Scientist: The target is a DUF2147 domain-containing protein from Weeksellaceae: MKKNWLLFLLLCSIAISAQYSEDDVLGKWIAEDRSVAVEVFKVNQNFRAKVVWFDDRLGSGIPMHERKDTDNPNPKLRHRKIIGMEILEGLKYKPGSQSWENGKIYDATSGRYWDSSARITKTGLLKVRGYWKFKWIGKTMTFIKINESSFTKK

The starting design is an 89-residue minibinder: SSDEEFLDLLRKYGVDEKSREEMLELFREQIEIGKKKNDNPKKIKILEQILDILKSKGDPNLKDLIKFFKGAIHFYEVSGDFFKSVAQQ

Backbone model:
Amino acid sequence: MKKNWLLFLLLCSIAISAQYSEDDVLGKWIAEDRSVAVEVFKVNQNFRAKVVWFDDRLGSGIPMHERKDTDNPNPKLRHRKIIGMEILEGLKYKPGSQSWENGKIYDATSGRYWDSSARITKTGLLKVRGYWKFKWIGKTMTFIKINESSFTKK
Amino acid sequence: SSDEEFLDLLRKYGVDEKSREEMLELFREQIEIGKKKNDNPKKIKILEQILDILKSKGDPNLKDLIKFFKGAIHFYEVSGDFFKSVAQQ
Repeated sequence: MKKNWLLFLLLCSIAISAQYSEDDVLGKWIAEDRSVAVEVFKVNQNFRAKVVWFDDRLGSGIPMHERKDTDNPNPKLRHRKIIGMEILEGLKYKPGSQSWENGKIYDATSGRYWDSSARITKTGLLKVRGYWKFKWIGKTMTFIKINESSFTKK
Repeated sequence: SSDEEFLDLLRKYGVDEKSREEMLELFREQIEIGKKKNDNPKKIKILEQILDILKSKGDPNLKDLIKFFKGAIHFYEVSGDFFKSVAQQ
């Protein structure tokens, strides 16, 4: 009786521990340093992300909902509000690698898009990489999944 | 030396001397910096892989390869931390 229960628990653990589906990336994520939060959403099998919050004590100090991309090297983009800005787009899920690939990431510092990929670690962290030409020429940012009640209670 | 062997390879494929000098300086500088800082082994491996590309068969286009490395350096110089960049505005 007890041996069969332990076997059942082990099998359940194995079945659960290694699996992320393509929709596990959806929802709200906050950077590890709590500087910015994004919402990942899906449109026609493409994954995109928009800024939903950032620490407005950083940078100019202008309140979050009023702040614009004013220091963008491209003057045509300087009028855009930061909140609601789509930073990730075009990511497609690849089941073989359990990753989201072939996207674009917007970089407000350079005013341009870079290539992008993302993955979720075994501990549930979202790692988003922006790169030029090849993934090894790039930078990675790490995000923690947010419970919406925790985020809004801040 | 490994530098002279590299220069001889570039001469074999007809790359001009100014382009060879720029490329040699780029590789040596980046490898030396990485080793002195006890840098990430993956970064050193990347620099070595670039060297291997230069030794690839055929007529290597050194100007395109220098343009590639300048683009990689440019990416690190001008890019921010993507999502964090918006909080810095």

Where do they meet?

Colleague: The binder's fourth helix lies against the target's loop from Trp132 to Ile137. The binder's next loop passes the target's Asp107, Trp114 and Lys139, and its fifth helix reaches strand residues including Ile87, Met141 and Phe143. All structures and outcomes here are model predictions, untested by experiment.

Scientist: Does the mutation E25K improve binding to the target?

Colleague: Yes, it is predicted to, and it becomes the incumbent, our best design so far. Neither Glu25 nor Lys25, in the binder's second helix, steadily touches the target. The charge reversal may act indirectly, but the contacts don't explain the gain.

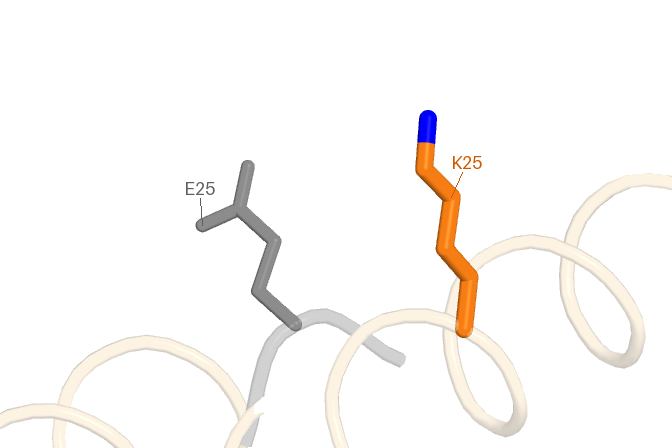
E25K, with the old binder laid onto the new pose: old side chains are gray, new ones orange, and target residues blue, though none is near enough to appear here. Each close-up shows one of several predicted models, with close polar atoms joined by dashes; some don't hold up in repeat predictions, and the text doesn't count them.

Scientist: Suppose D52E, D64E, V86I and A87I go in together. What happens?

Colleague: Binding would probably weaken. Binder positions 52 and 64 stay off the interface. In the fifth helix, Ile86 touches more of the target than valine does, but Ile87 gives up alanine's backbone hydrogen bond with target Gly59. Extra bulk may displace this end, though no single mutation can be blamed.

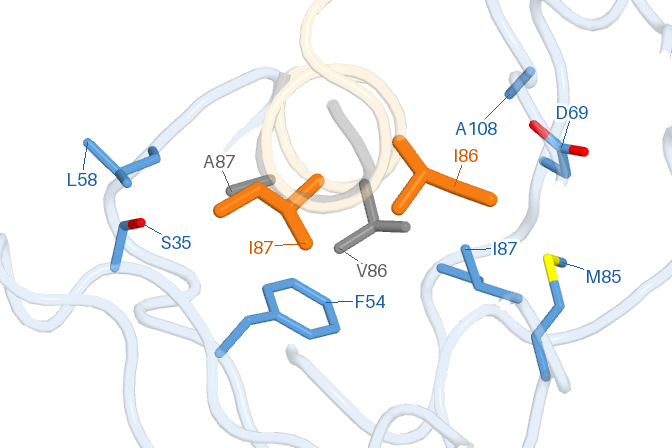
V86I and A87I near target Ser35, Phe54, Leu58, Met85 and Ala108.

Scientist: Is binding lost with E5W, F75W, F82D and V86M?

Colleague: Yes, predicted binding declines sharply, and no reliable pose emerges. In the incumbent, binder Phe75 rests against target Trp114 and Tyr131, and binder Phe82 against target Ile105, Trp114 and Asp107. Replacing that second ring with a negative charge beside Asp107 looks costly, but the trial doesn't isolate it.

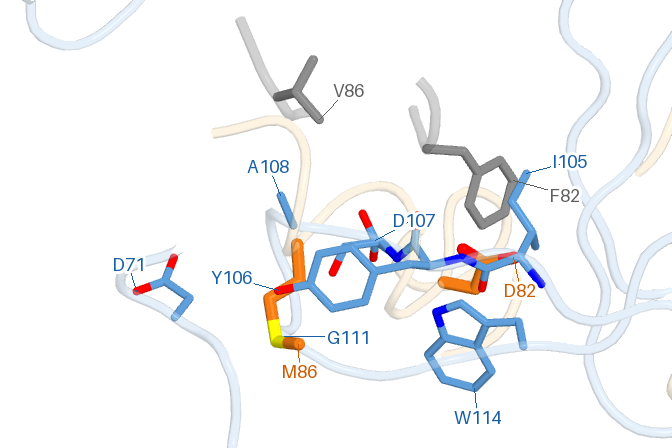
F82D and V86M laid onto the earlier pose, near target Ile105, Tyr106, Asp107 and Trp114.

Scientist: Could S79M cost the binder some of its grip?

Colleague: Yes, the modelled grip loosens. Ser79, in the binder's loop, touches target Trp114 and hydrogen-bonds to target Lys139 through both side chain and backbone. Methionine merely leans on Lys139, suggesting that a small polar residue fits better.

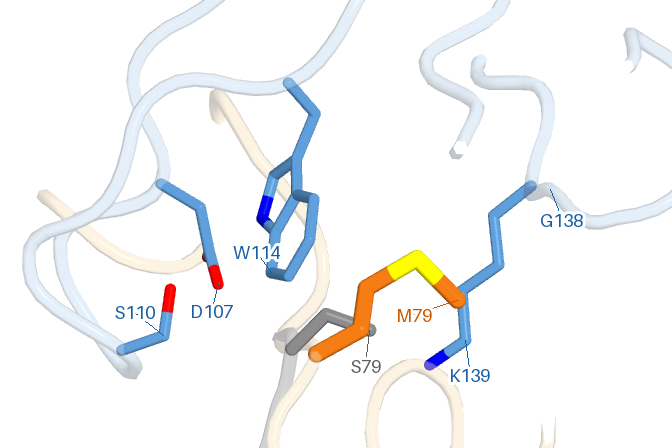
S79M beside target Trp114 and Lys139.

Scientist: Rank F68I against the incumbent. Which binds more strongly?

Colleague: The incumbent, by prediction. Phe68, on the binder's fourth helix, spreads across target Trp132, Lys133, Phe134, Trp136 and Ile137. Isoleucine keeps only Lys133 and Phe134. It is hydrophobic too, but apparently lacks the reach to cover this aromatic loop.

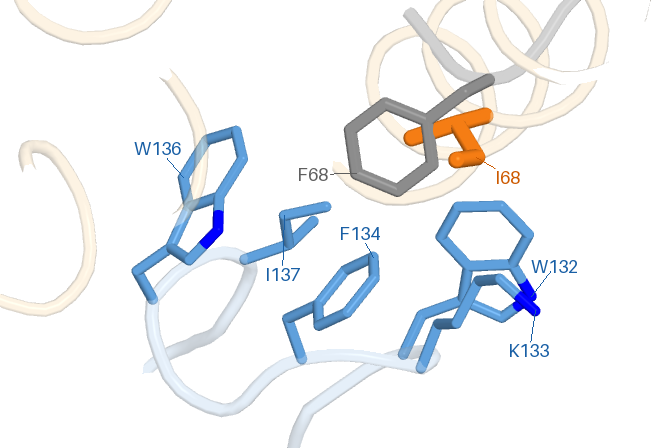
F68I against target Trp132, Lys133, Phe134, Trp136 and Ile137.

Scientist: What happens to binding if we go with Y76T?

Colleague: It is predicted to get much weaker. Tyr76, further along that helix, lies against target Ile137 and Lys139 and hydrogen-bonds to the backbone of Gly138. Threonine only grazes Lys139, and binder Gly80 also loses its bond to that lysine. A hydroxyl on so short a side chain seems no substitute.

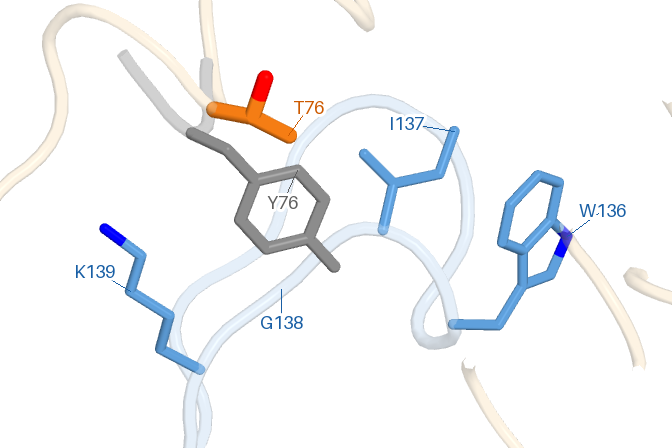
Y76T near target Ile137, Gly138 and Lys139.

Scientist: Does G80L improve binding?

Colleague: No, it makes predicted binding worse. The backbone of Gly80, in the binder's loop, hydrogen-bonds to target Asp107 and Lys139. Leucine adds packing against Trp114 and Lys139 but drops the Asp107 bond, and neighbouring binder Ser79 leaves Trp114. The loop probably shifts to make room.

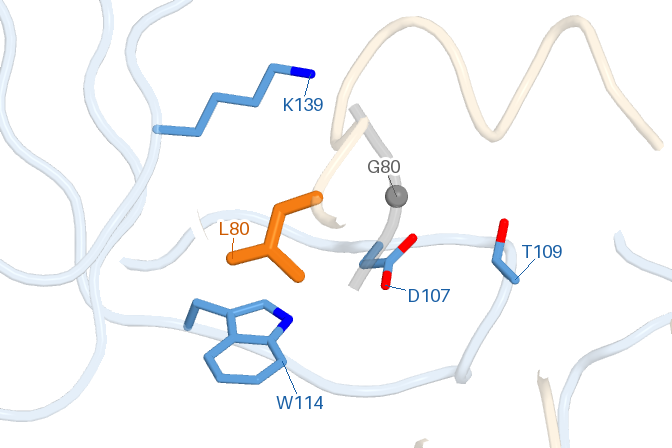
G80L among target Asp107, Trp114 and Lys139.

Scientist: Suppose we introduce G80S instead. What then?

Colleague: Binding would probably weaken here too. Serine bonds to target Asp107 through backbone and side chain, but loses Lys139. Each replacement keeps only one of glycine's partners, so bridging them may require glycine's small size or backbone freedom.

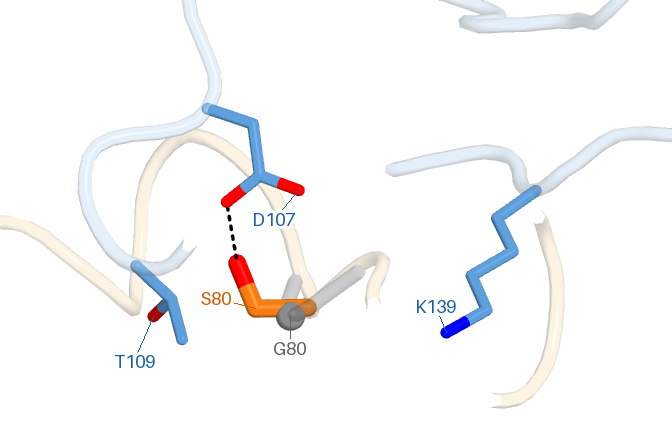
G80S near target Asp107, Thr109 and Lys139.

Scientist: Is binding lost with Q88E?

Colleague: No, a large gain is predicted, and this becomes the incumbent. Gln88, in the binder's fifth helix, only brushes target Leu58, Gly59 and Ser60, and glutamate brushes just Gly59. Elsewhere, binder Asn38 and Phe75 gain contact with target Lys139. The negative charge may help at a distance, since local contacts hardly account for the gain.

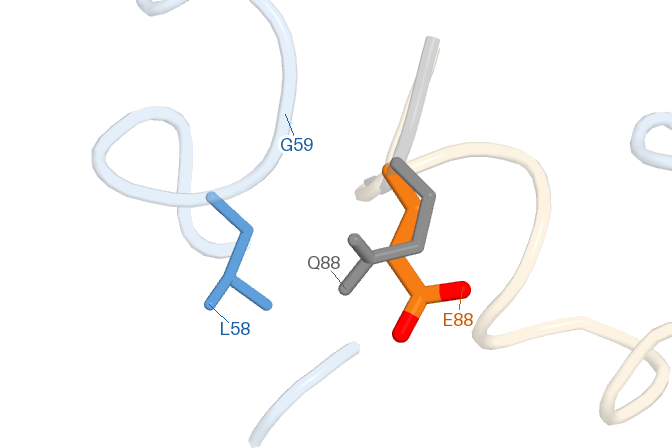
Q88E beside target Leu58 and Gly59.

Scientist: Could F83P cost the binder some grip?

Colleague: No, the computed grip stays about as before, so the incumbent stands. Phe83, in the binder's fifth helix, meets a broad hydrophobic patch. Proline keeps target Ile87, Met141 and Phe143 but loses Val38, Leu88, Ile105 and Val128. Binder Ser85 gains a hydrogen bond to target Asp107, which may compensate, and proline often suits the start of a helix.

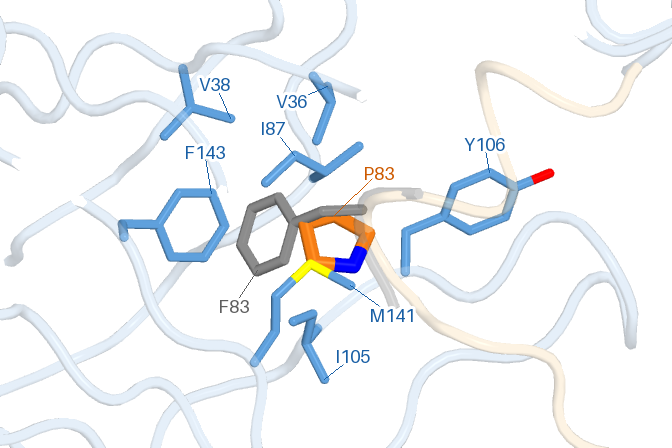
F83P facing target Val38, Ile87, Ile105, Met141 and Phe143.

Scientist: Rank the combination F6Q, F69R, F83M and K84I against the incumbent.

Colleague: The incumbent is predicted to bind far more strongly, and the variant finds no dependable pose. The mutations remove binder Phe6 and Phe69 from target Trp136, alter the hydrophobic contact at binder position 83, and eliminate binder Lys84's salt bridge with target Asp33. Any of these could contribute.

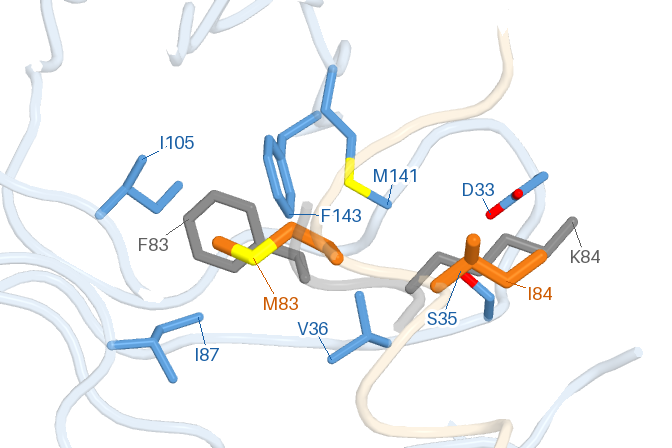
F83M and K84I near target Asp33, Ser35, Ile87, Met141 and Phe143.

Scientist: What happens if we go with Q30M?

Colleague: Nothing really; predicted binding is roughly unchanged. Gln30, on the binder's second helix, skims target Trp136, while methionine sits properly against it. Several binder rings already meet that tryptophan, so further cover may add little. The incumbent stays.

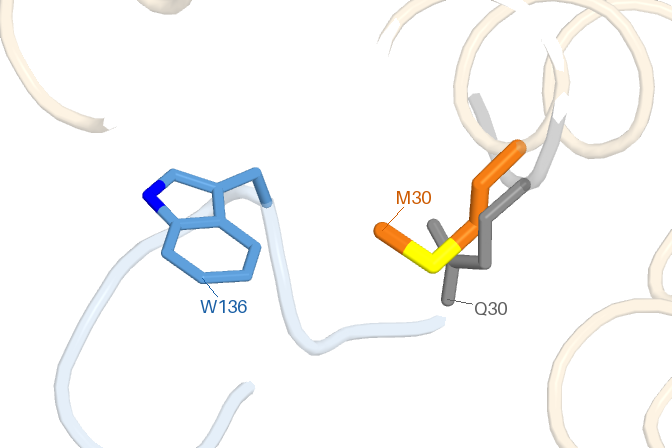
Q30M beside target Trp136.

Scientist: Does H74F improve binding?

Colleague: No, it makes predicted binding much worse. His74, on the binder's fourth helix, has no lasting target contact, whereas phenylalanine reaches target Arg112 and Trp114. Meanwhile, binder Glu5, Asn38 and Gln89 lose their links to target Phe134, Lys139 and Arg67, respectively. The new contact may pull the binder out of position.

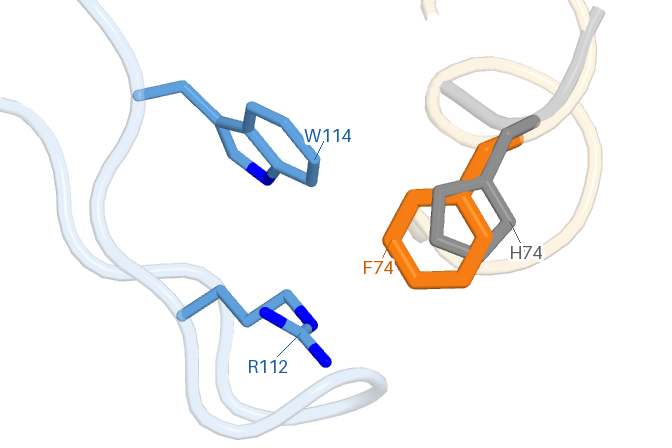
H74F near target Arg112 and Trp114.

Scientist: Suppose F27H is introduced. What happens?

Colleague: Probably little change in binding at all, so the incumbent remains. Histidine, on the binder's second helix, lies against target Trp136 as Phe27 does, and binder Ser2 joins it there. A more polar ring seems to serve equally well.

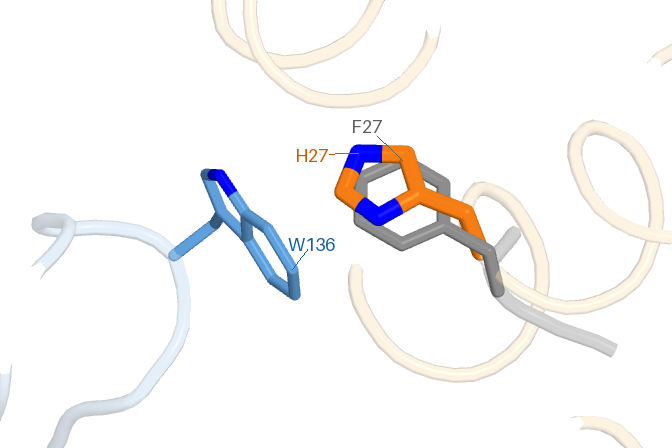
F27H against target Trp136.

Scientist: Is binding lost with E88N?

Colleague: Yes, predicted binding declines steeply. Asparagine only glances off target Leu58 and Gly59, so the contacts say little. With both glutamine and asparagine faring far worse than glutamate, I infer that negative charge matters at binder position 88.

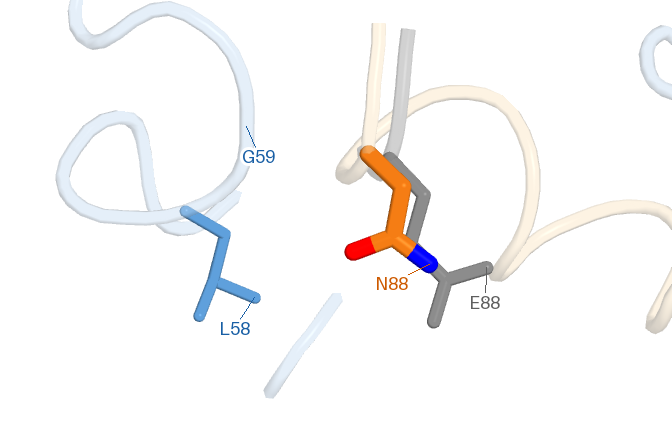
E88N beside target Leu58 and Gly59.

Scientist: Could F27L cost the binder some grip?

Colleague: Yes, the modelled grip loosens greatly. Leucine fails to hold phenylalanine's contact with target Trp136. Binder Phe6 loses that tryptophan too, while binder Glu5 and Asn38 leave target Phe134 and Lys139. Since histidine is tolerated, a flat ring seems to count for more than hydrophobicity.

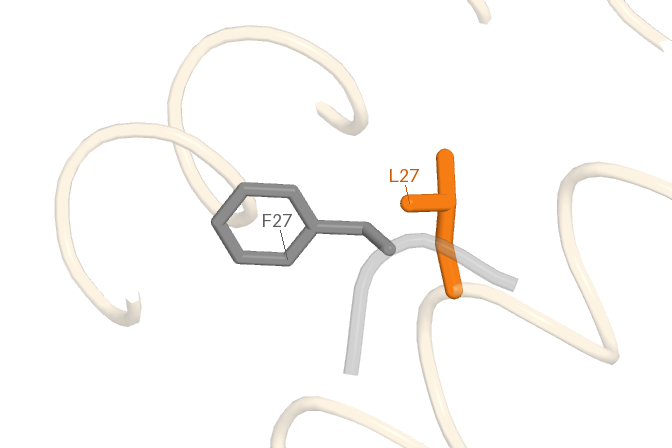
F27L, with the old binder laid onto the new pose and no target residue near enough to draw.

Scientist: Rank F27H, N40S, I50M and F83P together against the incumbent.

Colleague: The variant appears stronger in the predictions and becomes the incumbent, carrying all four mutations. In the binder's third helix, Ser40 hydrogen-bonds to target Lys139, which Asn40 scarcely reaches, while position 50 stays off the interface. His27 and Pro83 repeat their earlier contacts. Each is neutral alone, so the new bond is a plausible contributor, but Met50 or the combination could be responsible.

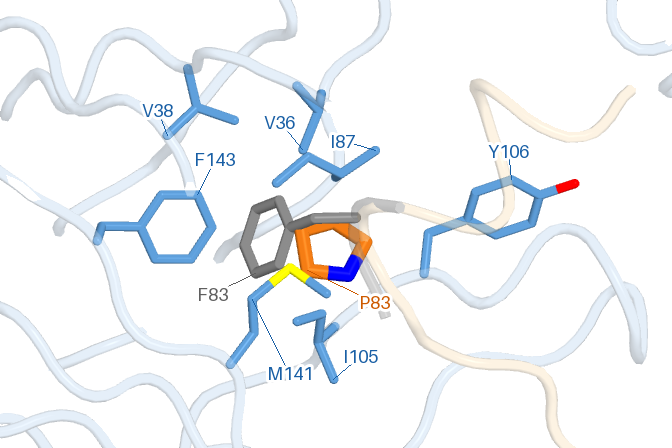
F83P, one of this trial's mutations, facing target Ile87, Met141 and Phe143.

Scientist: What happens if we go with K84R?

Colleague: Computed binding barely changes, and the incumbent stays. Like lysine, arginine in the binder's fifth helix forms a salt bridge with target Asp33 and touches Ser35 and Met141. Either long, positive side chain seems adequate.

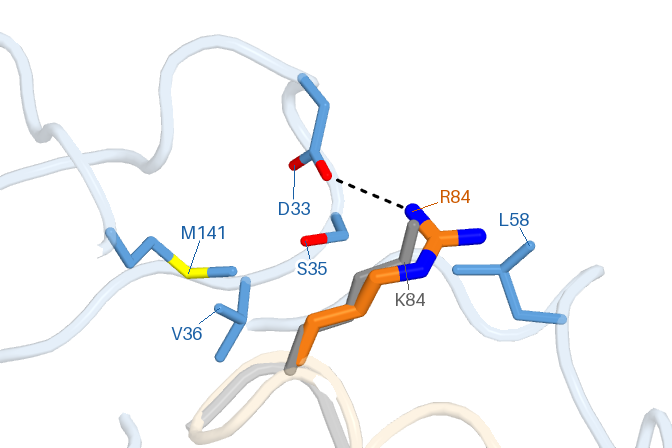
K84R near target Asp33, Ser35 and Met141.

Scientist: Which design comes out best overall?

Colleague: The one carrying E25K, F27H, N40S, I50M, F83P and Q88E. It is predicted to bind far better than the start, with a confidently modelled interface.

Its sequence is: SSDEEFLDLLRKYGVDEKSREEMLKLHREQIEIGKKKNDSPKKIKILEQMLDILKSKGDPNLKDLIKFFKGAIHFYEVSGDFPKSVAEQ

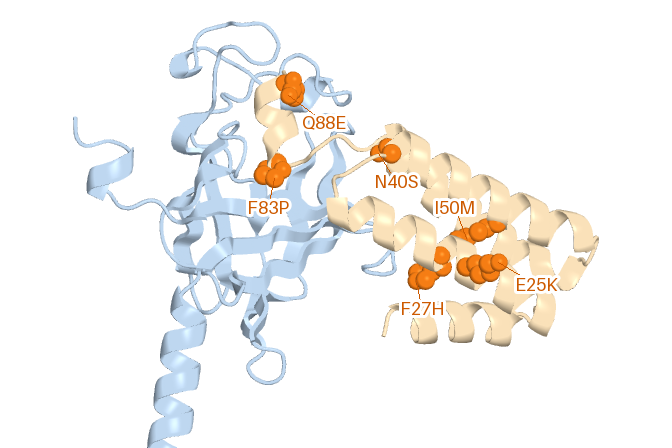
The final complex, with the target pale blue, the binder pale orange and side chains that differ from the start as orange spheres.

Scientist: So what does this target want from a binder?

Colleague: The predictions favor rings against the target's loop from Trp132 to Ile137: binder Phe68, Tyr76, and phenylalanine or histidine at 27. They favor a compact binder loop, Ser79 and Gly80, hydrogen-bonding to target Lys139 and Asp107. Binder Phe75 and Phe82 pack broadly around target Trp114, and binder Ser40 also bonds to Lys139, though none is varied alone.

In the binder's fifth helix, they favor phenylalanine or proline at 83 on the hydrophobic strands, lysine or arginine at 84 facing target Asp33, and glutamate at 88. Away from the interface, binder position 25 does better with lysine than glutamate.

They argue against trading the rings at binder positions 27, 68 and 76 for branched side chains, enlarging 79 or 80, putting phenylalanine at 74, or using a neutral amide at 88. Extra contact alone is a poor guide, especially when existing hydrogen bonds are lost with it.